# Fitting an antibody Fv to a Rhizopus AD domain-containing protein

This site mixes greasy side chains with acids, amides and exposed backbone. A binder has to cover the nonpolar surface while compensating the polar groups for the water it displaces. The target is an AD domain-containing protein from Rhizopus, and the binder is an antibody Fv. All structures and binding effects here are computed, not measured, and may be mistaken.

Target sequence: MSLDQYSFQDIVSLIGCYTNISTDDDKEYNGYLYTIDPQTSHVVLYDNHHLQVIFHSTIKTIHFDRQRQLDSVELDNAVVKHDTTANLEQTCRELIKYFEMNRIPTEYKEPYIHLLGSARVEPPYVATSVVAENSLVRKRVRDLVMEFYLKKKEK

Starting design: VH: EVQLLESGGGVVQPGGSLRLSCAASGFTIRKVVMNWVRQAPGRGLEWVSAIIPVGNYAYYADSVKGRFTISRDNSKNTLYLQMNSLRAEDTAVYYCAKLGGYRDSSGKFIANNYWGQGTLVTVSS VL: DIVMTQSPLSLPVTPGEPASISCRSSQSRVDLDGNQWIDWYLQKPGQSPQLLIYLVSNRASGVPDRFSGSGSGTDFTLKISRVEAEDVGVYYCMQSIQAPLTFGQGTRLEIK

Predicted starting complex, target first:
């Protein structure tokens, strides 16, 4: 089922549902729906340990269990408890290094990572935390953030 | 009993910044979608932004993307709109609004909409 | 983006007579449960908007029964069976099925 079929109202109603995703390479992902990224349509799941980002283009099947749903307070509290200040600081440092390895001019002004003078990445330093006025810049920076997490997970 | 009280409006030059606040009472903003809606003088309503009840995930009108940031402080039950790189066309009364509702025990959706009184933002040289 | 188009934009009405306001969406869309997210708002002079009708045809709490909403697909209608002086203001239809949420241009209802 295509993610394009899910409206704004559907996404809001499905937040917190236990979700199963199968990707083109036959991997399966299970977790509670945290969001579907408003700009990229990438799916963010919480698996009781980490936020996982699943690229929209790789999704073969997606199923939401509306009988197994956390409320937004339970979900946010669970994510916050797993992300300590040290973990956020470490992620921020690693992400800055990733941008620099990709030769993106980067300046850290706490708590924001500023890029190219026209974009920034805000806490918790995920793809949906990217702010930019130019849509092409926003997309490029979001793609880099998603690549960072994919490579970090593989390591 | 429910109140939404906007503040932080004022007069600012083009390219300037303002931060709007919306203090909520009578319900918890943490659990609901919150919105900013604006109305230029003598004009119709325009939706600006929404923040969903989980994290800082948000939606924006194309006209404000990259310049405005919606956020909330759940401990203060307060919604914010940070407005940067302001333009003359951003001149408007800005409303804080809850545009949703709840489902009753039978699963039926019931709207319970709340709007603030608005705060005026004027962008002029 | 879904464009909401209202007609008429100005509606002078004699008190006691009916009024009808039309709203057309550029796309027809429903949620997973089959709901059409079309709402009607009234903004009285000097006031914030107030909800009249939600999900096409449901009256909001406290809204008099002289207000009714109907429609399907892309065509929606707000009807006032007998206009009263307190009904003066600007009426907006709105869709919230898809971000960005969008309003019609508004219909100014005035007493003749």
């Amino acid at each position: 089922m295509s993610l394009d079929q899910y409206s704004f109202q559907d996404i809001v109603s499905l937040i917190g549902c236990y979700t199963n995703i199968s990707t083109d390479d036959d991997k399966e992902y299970n977790g509670y729906l945290y969001t579907i990224d408003p700009q990229t349509s990438h799916v963010v799941l919480y698996d009781n340990h980490h936020l996982q980002v699943i690229f929209h283009s790789t999704i073969k099947t997606i199923h939401f269990d509306r009988q197994r749903q956390l409320d937004s307070v339970e979900l946010d509290n669970a994510v916050v408890k797993h992300d300590t200040t040290a973990n956020l600081e470490q992620t921020c440092r690693e992400l800055i290094k990733y941008f620099e390895m990709n030769r993106i001019p980067t300046e850290y002004k706490e708590p924001y990572i500023h890029l190219l003078g026209s974009a920034r990445v805000e806490p918790p330093y995920v793809a949906t935390s990217v702010v930019a006025e130019n849509s092409l810049v926003r997309k490029r920076v979001r793609d880099l953030v998603m690549e960072f997490y994919l490579k970090k997970k593989e390591k | 009993e429910v109140q939404l009280l906007e503040s932080g409006g004022g007069v600012v030059q083009p390219g300037g910044s303002l931060r709007l606040s919306c203090a909520a009472s009578g319900f918890t903003i943490r659990k609901v979608v919150m919105n900013w809606v604006r109305q230029a003088p003598g004009r119709g309503l325009e939706w600006v932004s929404a923040i969903i009840p989980v994290g800082n995930y948000a939606y924006y009108a194309d006209s404000v993307k990259g310049r405005f940031t919606i956020s909330r402080d759940n401990s203060k039950n307060t919604l914010y709109l940070q407005m940067n790189s302001l333009r003359a066309e951003d001149t408007a009364v800005y409303y804080c609004a809850k545009l949703g509702g709840y489902r009753d025990s039978s699963g039926k959706f019931i709207a319970n909409n709340y709007w603030g009184q608005g705060t005026l933002v004027t962008v002029s040289s | 983006d879904i464009v909401m188009t209202q007609s008429p934009l100005s509606l002078p009405v004699t008190p006691g007579e009916p009024a009808s306001i039309s709203c057309r969406s550029s796309q027809s869309r429903v949620d997973l449960d089959g709901n059409q997210w079309i709402d009607w708002y009234l903004q009285k002079p000097g006031q914030s908007p107030q909800l009249l009708i939600y999900l096409v045809s449901n009256r909001a709490s406290g809204v008099p029964d002289r207000f009714s909403g109907s429609g399907s697909g892309t065509d929606f209608t707000l009807k006032i069976s007998r206009v009263e002086a307190e009904d003066v203001g600007v009426y907006y239809c709105m869709q919230s099925i898809q971000a960005p949420l969008t309003f019609g241009q508004g219909t100014r209802l005035e007493i003749k």

HC and LC mark the binder's heavy and light chains, each numbered sequentially rather than by an antibody scheme. Every design edits the running best, which is initially the starting design.

## CDR-H2 and the light-chain loops

Design 1. Introducing lysine in place of HC Gly55, methionine in place of HC Tyr59 and threonine in place of LC Ile97 is predicted to lower binding. Gly55, in CDR-H2, makes a backbone hydrogen bond to target Asp76, which lysine only grazes. Met59 still meets target Phe8 and Pro38, while Thr97 trades side-chain packing for further backbone bonding. Neighboring CDR-H2 residues lose contact with target Ile15 and Ser72, suggesting a disturbed loop, though no edit is isolated.

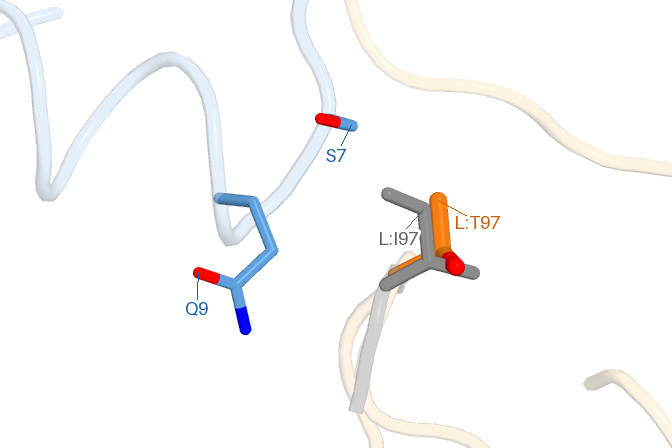
Threonine in place of LC Ile97 beside target Ser7 and Gln9, with the old side chain gray, the new one orange and the target blue. Throughout, dashed lines are the polar contacts of just the one model drawn; the discussion ignores those that don't recur across predictions.

Design 2. The expected effect on affinity of lysine in place of LC Leu32 is strongly detrimental. This CDR-L1 leucine rests against target Tyr6 and Asp10, and its backbone hydrogen-bonds to Asp10. The variant cannot be placed reliably on the target. Despite the nearby acid, a positive charge probably suits this partly nonpolar spot poorly.

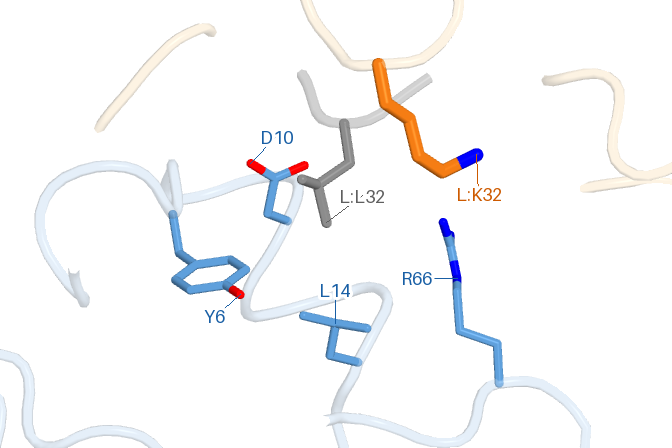
Lysine in place of LC Leu32, laid onto the earlier design's pose, near target Tyr6, Asp10, Leu14 and Arg66.

Design 3. If glutamate is introduced in place of LC Asp31, the predicted verdict is severe impairment. Both acids sit close to the like charge of target Asp10. Glutamate adds a hydrogen bond to target Ser7, but LC Asp33 loses its salt bridge to target Arg66, and LC Arg29 its bond to the target backbone. The extra methylene may shift CDR-L1 without relieving the repulsion.

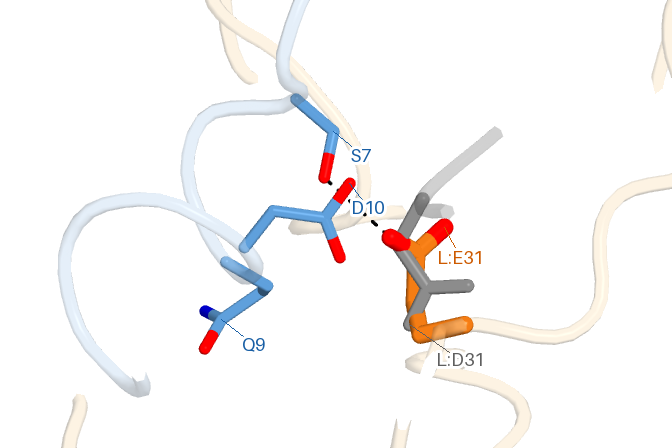
Glutamate in place of LC Asp31, with target Ser7, Gln9 and Asp10.

Design 4. Think of leucine in place of HC Tyr59, proline in place of LC Ser96 and tyrosine in place of LC Leu101 as a large predicted downgrade. Leu59 keeps target Phe8 but no longer reaches Pro38. Proline lacks the hydroxyl that bonds to target Gln9, and Tyr101 meets Phe8 just as leucine does. HC Gly55 also loses its bond to target Asp76. Any of the edits could be responsible.

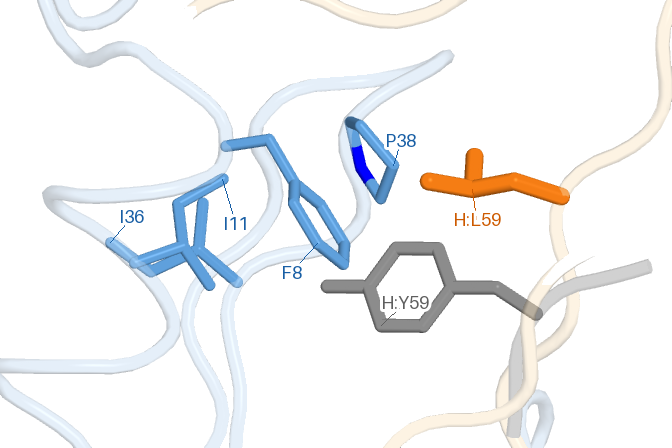
Leucine in place of HC Tyr59, with target Phe8, Ile11, Ile36 and Pro38.

Design 5. Between the running best and a variant with serine in place of HC Val54 and threonine in place of LC Trp37, the better predicted binder is the running best, by far. Val54 nestles among target Ile15, Tyr34, Ser72 and Leu75, and Trp37 lies against target Gln9. The variant has no dependable binding position, plausibly because small polar side chains leave these surfaces uncovered.

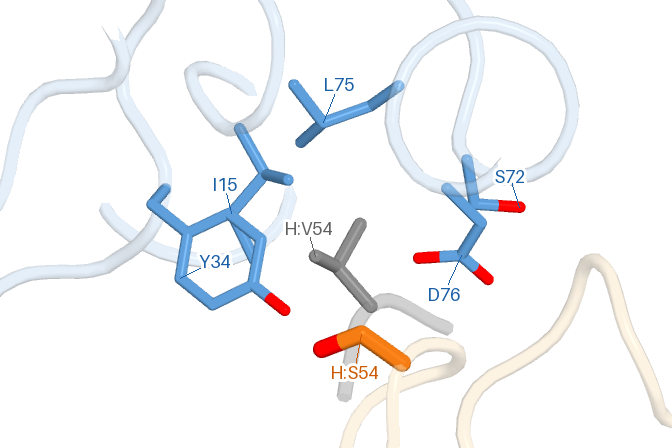
Serine in place of HC Val54, with target Ile15, Tyr34, Ser72, Leu75 and Asp76.

## The CDR-H2 tip and the target's strand

Design 6. Introducing glutamine in place of HC Asn56 is predicted to raise binding. Asparagine only brushes target Pro123, and glutamine has no lasting partner. Elsewhere HC Pro53 gains target Ile15, while HC Val54 loses Leu75. These contacts do not explain the gain. This design becomes the running best.

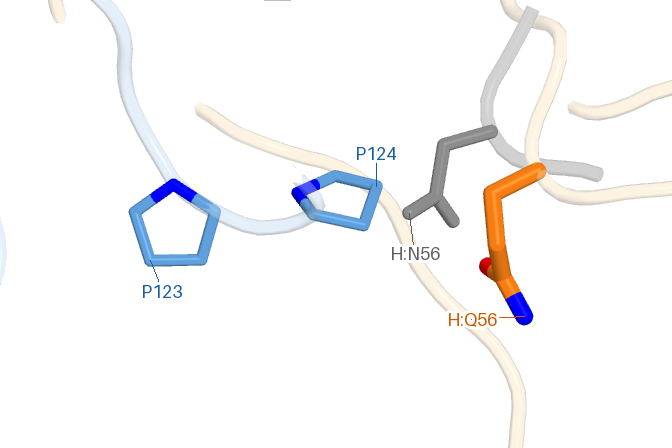
Glutamine in place of HC Asn56, with target Pro123 and Pro124.

Design 7. The computed effect on affinity of leucine in place of HC Tyr57 and asparagine in place of LC Trp37 is strongly detrimental. Tyr57 covers target Tyr34, Thr35 and Pro38, and Trp37 covers Gln9. With both rings gone, no convincing complex emerges. Replacing Trp37 is common to this design and design 5, which casts suspicion on it without isolating it.

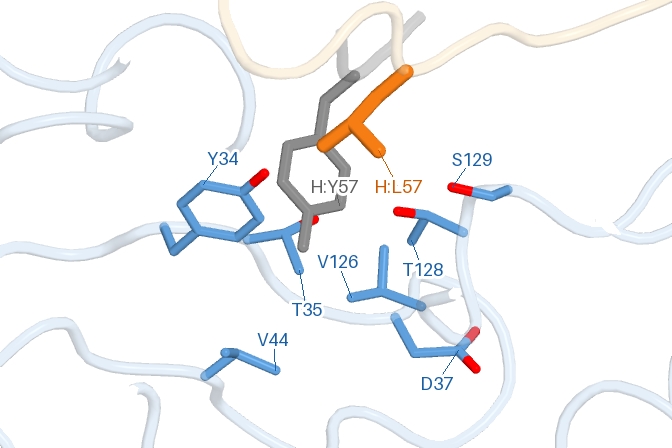
Leucine in place of HC Tyr57, with target residues including Tyr34, Thr35, Val126 and Thr128.

Design 8. If isoleucine is introduced in place of HC Val54 and valine in place of LC Ile97, the predicted verdict is improvement. Ile54 retains target Ile15, Tyr34 and Ser72 and also reaches Leu75 and Asp76, so its extra carbon seems to fill spare room. Val97 gives up side-chain packing, but its backbone now pairs with target Gln9 as well as Phe8. The edits share the credit, and both are carried forward.

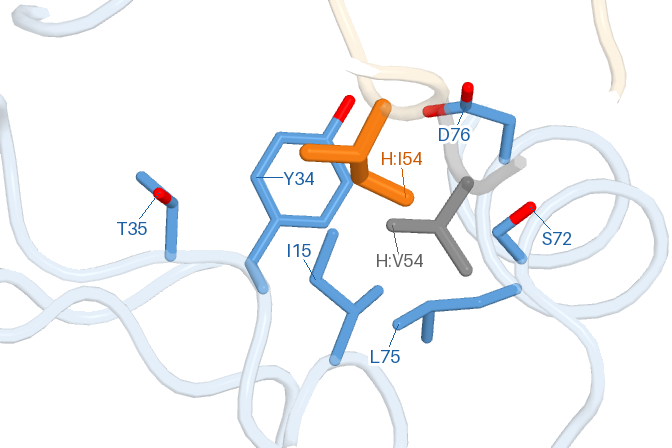
Isoleucine in place of HC Val54, with target residues including Ile15, Tyr34, Leu75 and Asp76.

Design 9. Think of histidine in place of HC Pro53, threonine in place of HC Tyr57 and glutamate in place of HC Ala111 as a predicted upgrade. His53 keeps proline's contact with target Ile15 and backbone bond to Ser72, then adds packing and a hydrogen bond to the backbone of target Val12. Imidazole suits such a mixed surface, being both flat and polar. Thr57 covers less than tyrosine but hydrogen-bonds to target Thr35, so a ring appears dispensable there. Position 111, in CDR-H3, has no stable contact before or after. All three edits join the running best, their separate contributions unknown.

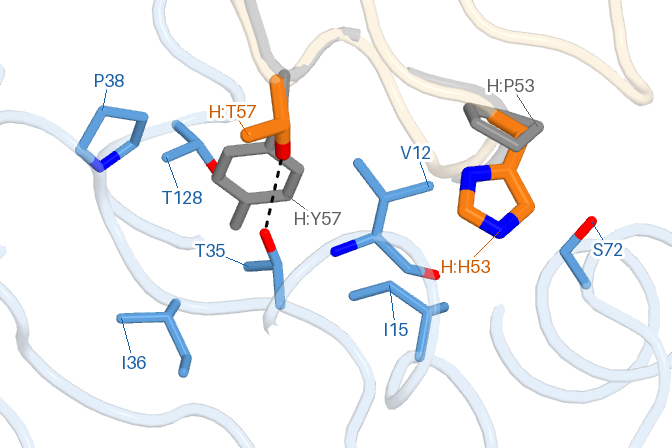
Histidine in place of HC Pro53 and threonine in place of HC Tyr57, with target residues including Val12, Ile15, Thr35 and Ser72.

## The helical surfaces around target Val12 and Val73

Design 10. Between the running best and a variant with methionine in place of HC Ile52, glycine in place of LC Asp31 and glycine in place of LC Ser96, the model strongly favors the running best for binding. Met52 adds target Val12 to its contacts with Phe8 and Ile15. Position 31 is marginal before and after, while Gly96 loses the backbone bond to target Gln9. The glycines may loosen the light-chain loops enough to outweigh any added packing.

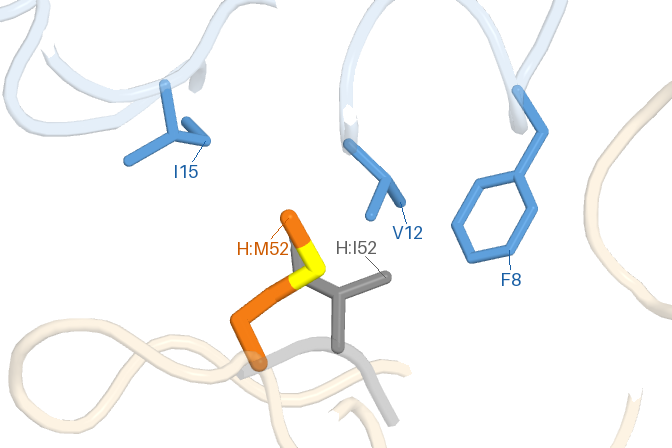
Methionine in place of HC Ile52, with target Phe8, Val12 and Ile15.

Design 11. Introducing lysine in place of HC Arg30, proline in place of HC Val33 and serine in place of LC Asp33 is expected to lower binding. Lys30 still touches target Val73 but drops arginine's hydrogen bond to Asn77. Pro33 keeps target Val12 and loses Phe8. Neutral Ser33 cannot maintain the salt bridge to target Arg66. Each edit removes something, so the cost may be shared.

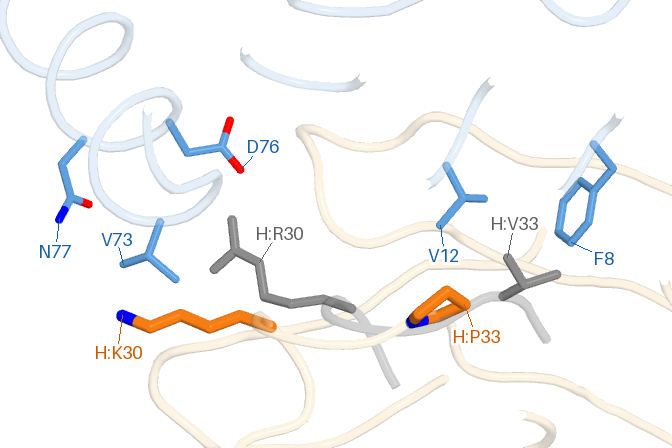
Lysine in place of HC Arg30 and proline in place of HC Val33, with target Phe8, Val12, Val73, Asp76 and Asn77.

Design 12. The predicted effect on affinity of glutamine in place of HC Arg30 and tryptophan in place of HC Ile54 is detrimental. Gln30 exchanges the bond to target Asn77 for bonds to Ser72 and Asp76. Trp54 meets target Tyr34 and Asp76 but loses Ile15, Ser72 and Leu75, and HC His53 loses its hydrogen bonds. The indole may be too bulky for this recess, although it is not tested alone.

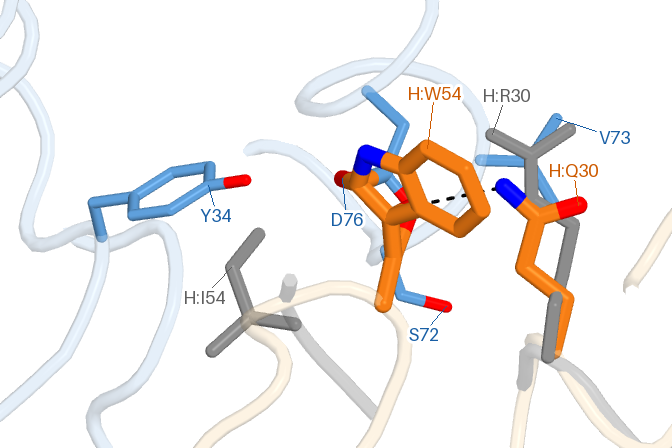
Tryptophan in place of HC Ile54 and glutamine in place of HC Arg30, with the old binder laid onto the new pose, near target Tyr34, Ser72, Val73 and Asp76.

## The target's N-terminal segment

Design 13. If isoleucine is introduced in place of LC Arg29, the predicted verdict is essentially no change. Arginine bonds to the backbone of target Gln5 and leans on Ser7, whereas isoleucine holds no steady contact. These edge interactions may be worth little, or a new salt bridge from HC Arg30 to target Asp76 may compensate. The running best keeps Arg29.

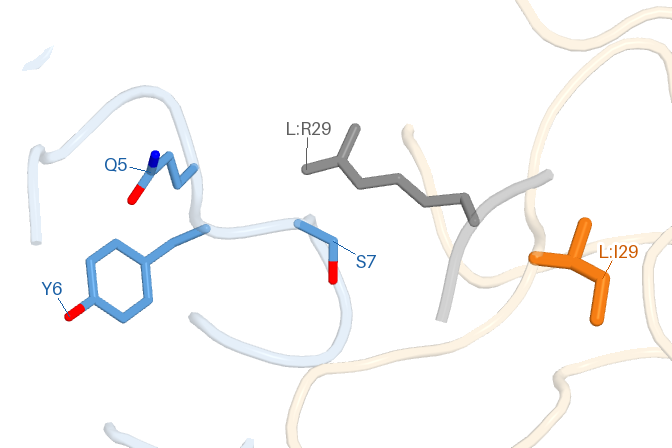
Isoleucine in place of LC Arg29, with target Gln5, Tyr6 and Ser7.

Design 14. Think of methionine in place of LC Leu32 as a roughly neutral edit for predicted binding. It preserves the backbone bond to target Asp10 and the packing against Asp10 and Leu14, exchanging target Met1 and Tyr6 for Arg66. Read alongside the lysine result, this suggests that nonpolar character matters more here than exact shape. Leucine stays.

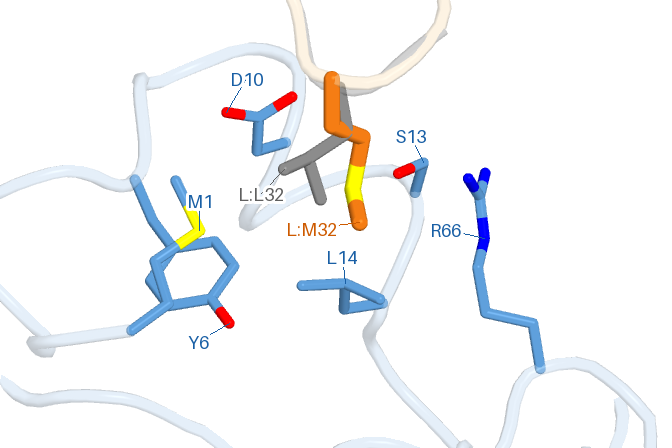
Methionine in place of LC Leu32, with target residues including Tyr6, Asp10, Leu14 and Arg66.

Design 15. Between the running best and a variant with tyrosine in place of HC Ile52, the better predicted binder is the running best. Tyrosine keeps target Phe8 and Ile15 and adds Ile11 and Val12, but adjacent HC His53 loses its bonds to target Val12 and Ser72. The ring probably gains its packing by displacing that neighbor.

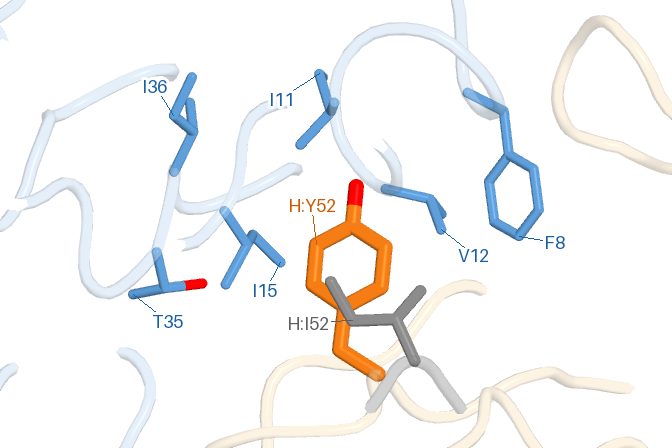
Tyrosine in place of HC Ile52, with target residues including Phe8, Ile11, Val12 and Ile15.

## The interface as a whole

The overall best is design 9, predicted to bind far better than the start. It carries His53, Ile54, Gln56, Thr57 and Glu111 in the HC, and Val97 in the LC.

Final sequence: VH: EVQLLESGGGVVQPGGSLRLSCAASGFTIRKVVMNWVRQAPGRGLEWVSAIIHIGQTAYYADSVKGRFTISRDNSKNTLYLQMNSLRAEDTAVYYCAKLGGYRDSSGKFIENNYWGQGTLVTVSS VL: DIVMTQSPLSLPVTPGEPASISCRSSQSRVDLDGNQWIDWYLQKPGQSPQLLIYLVSNRASGVPDRFSGSGSGTDFTLKISRVEAEDVGVYYCMQSVQAPLTFGQGTRLEIK

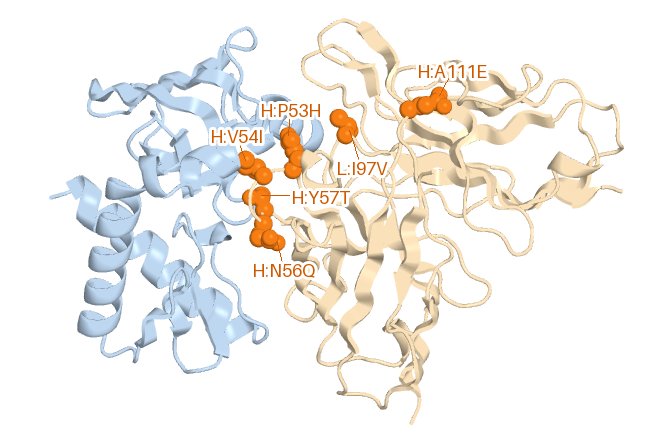
The final complex, with the target pale blue, the binder pale orange and side chains that differ from the start as orange spheres.

The predictions favor medium-sized nonpolar side chains over target Phe8, Val12, Ile15 and Leu75, supplied by HC Val33, Ile52 and Ile54, with HC Tyr59 spanning Phe8 and Pro38. Around this core they favor well-placed polar groups: HC His53 toward the target Val12 backbone, Thr57 toward Thr35, Arg30 toward Asn77 and the Gly55 backbone toward Asp76.

On the LC, they favor leucine or methionine at 32, Asp33 opposite target Arg66, Trp37 against Gln9, and CDR-L3 backbone bonds from Ser96 and Val97 to target Ser7 through Gln9. Several of these preferences rest on combined edits and remain tentative.

The clearest things to avoid are lysine at LC 32, glutamate at LC 31 and tyrosine at HC 52. Tryptophan at HC 54 and small polar replacements for LC Trp37 are also suspect. In these models, an added contact is a poor bargain when it costs neighboring residues their hydrogen bonds.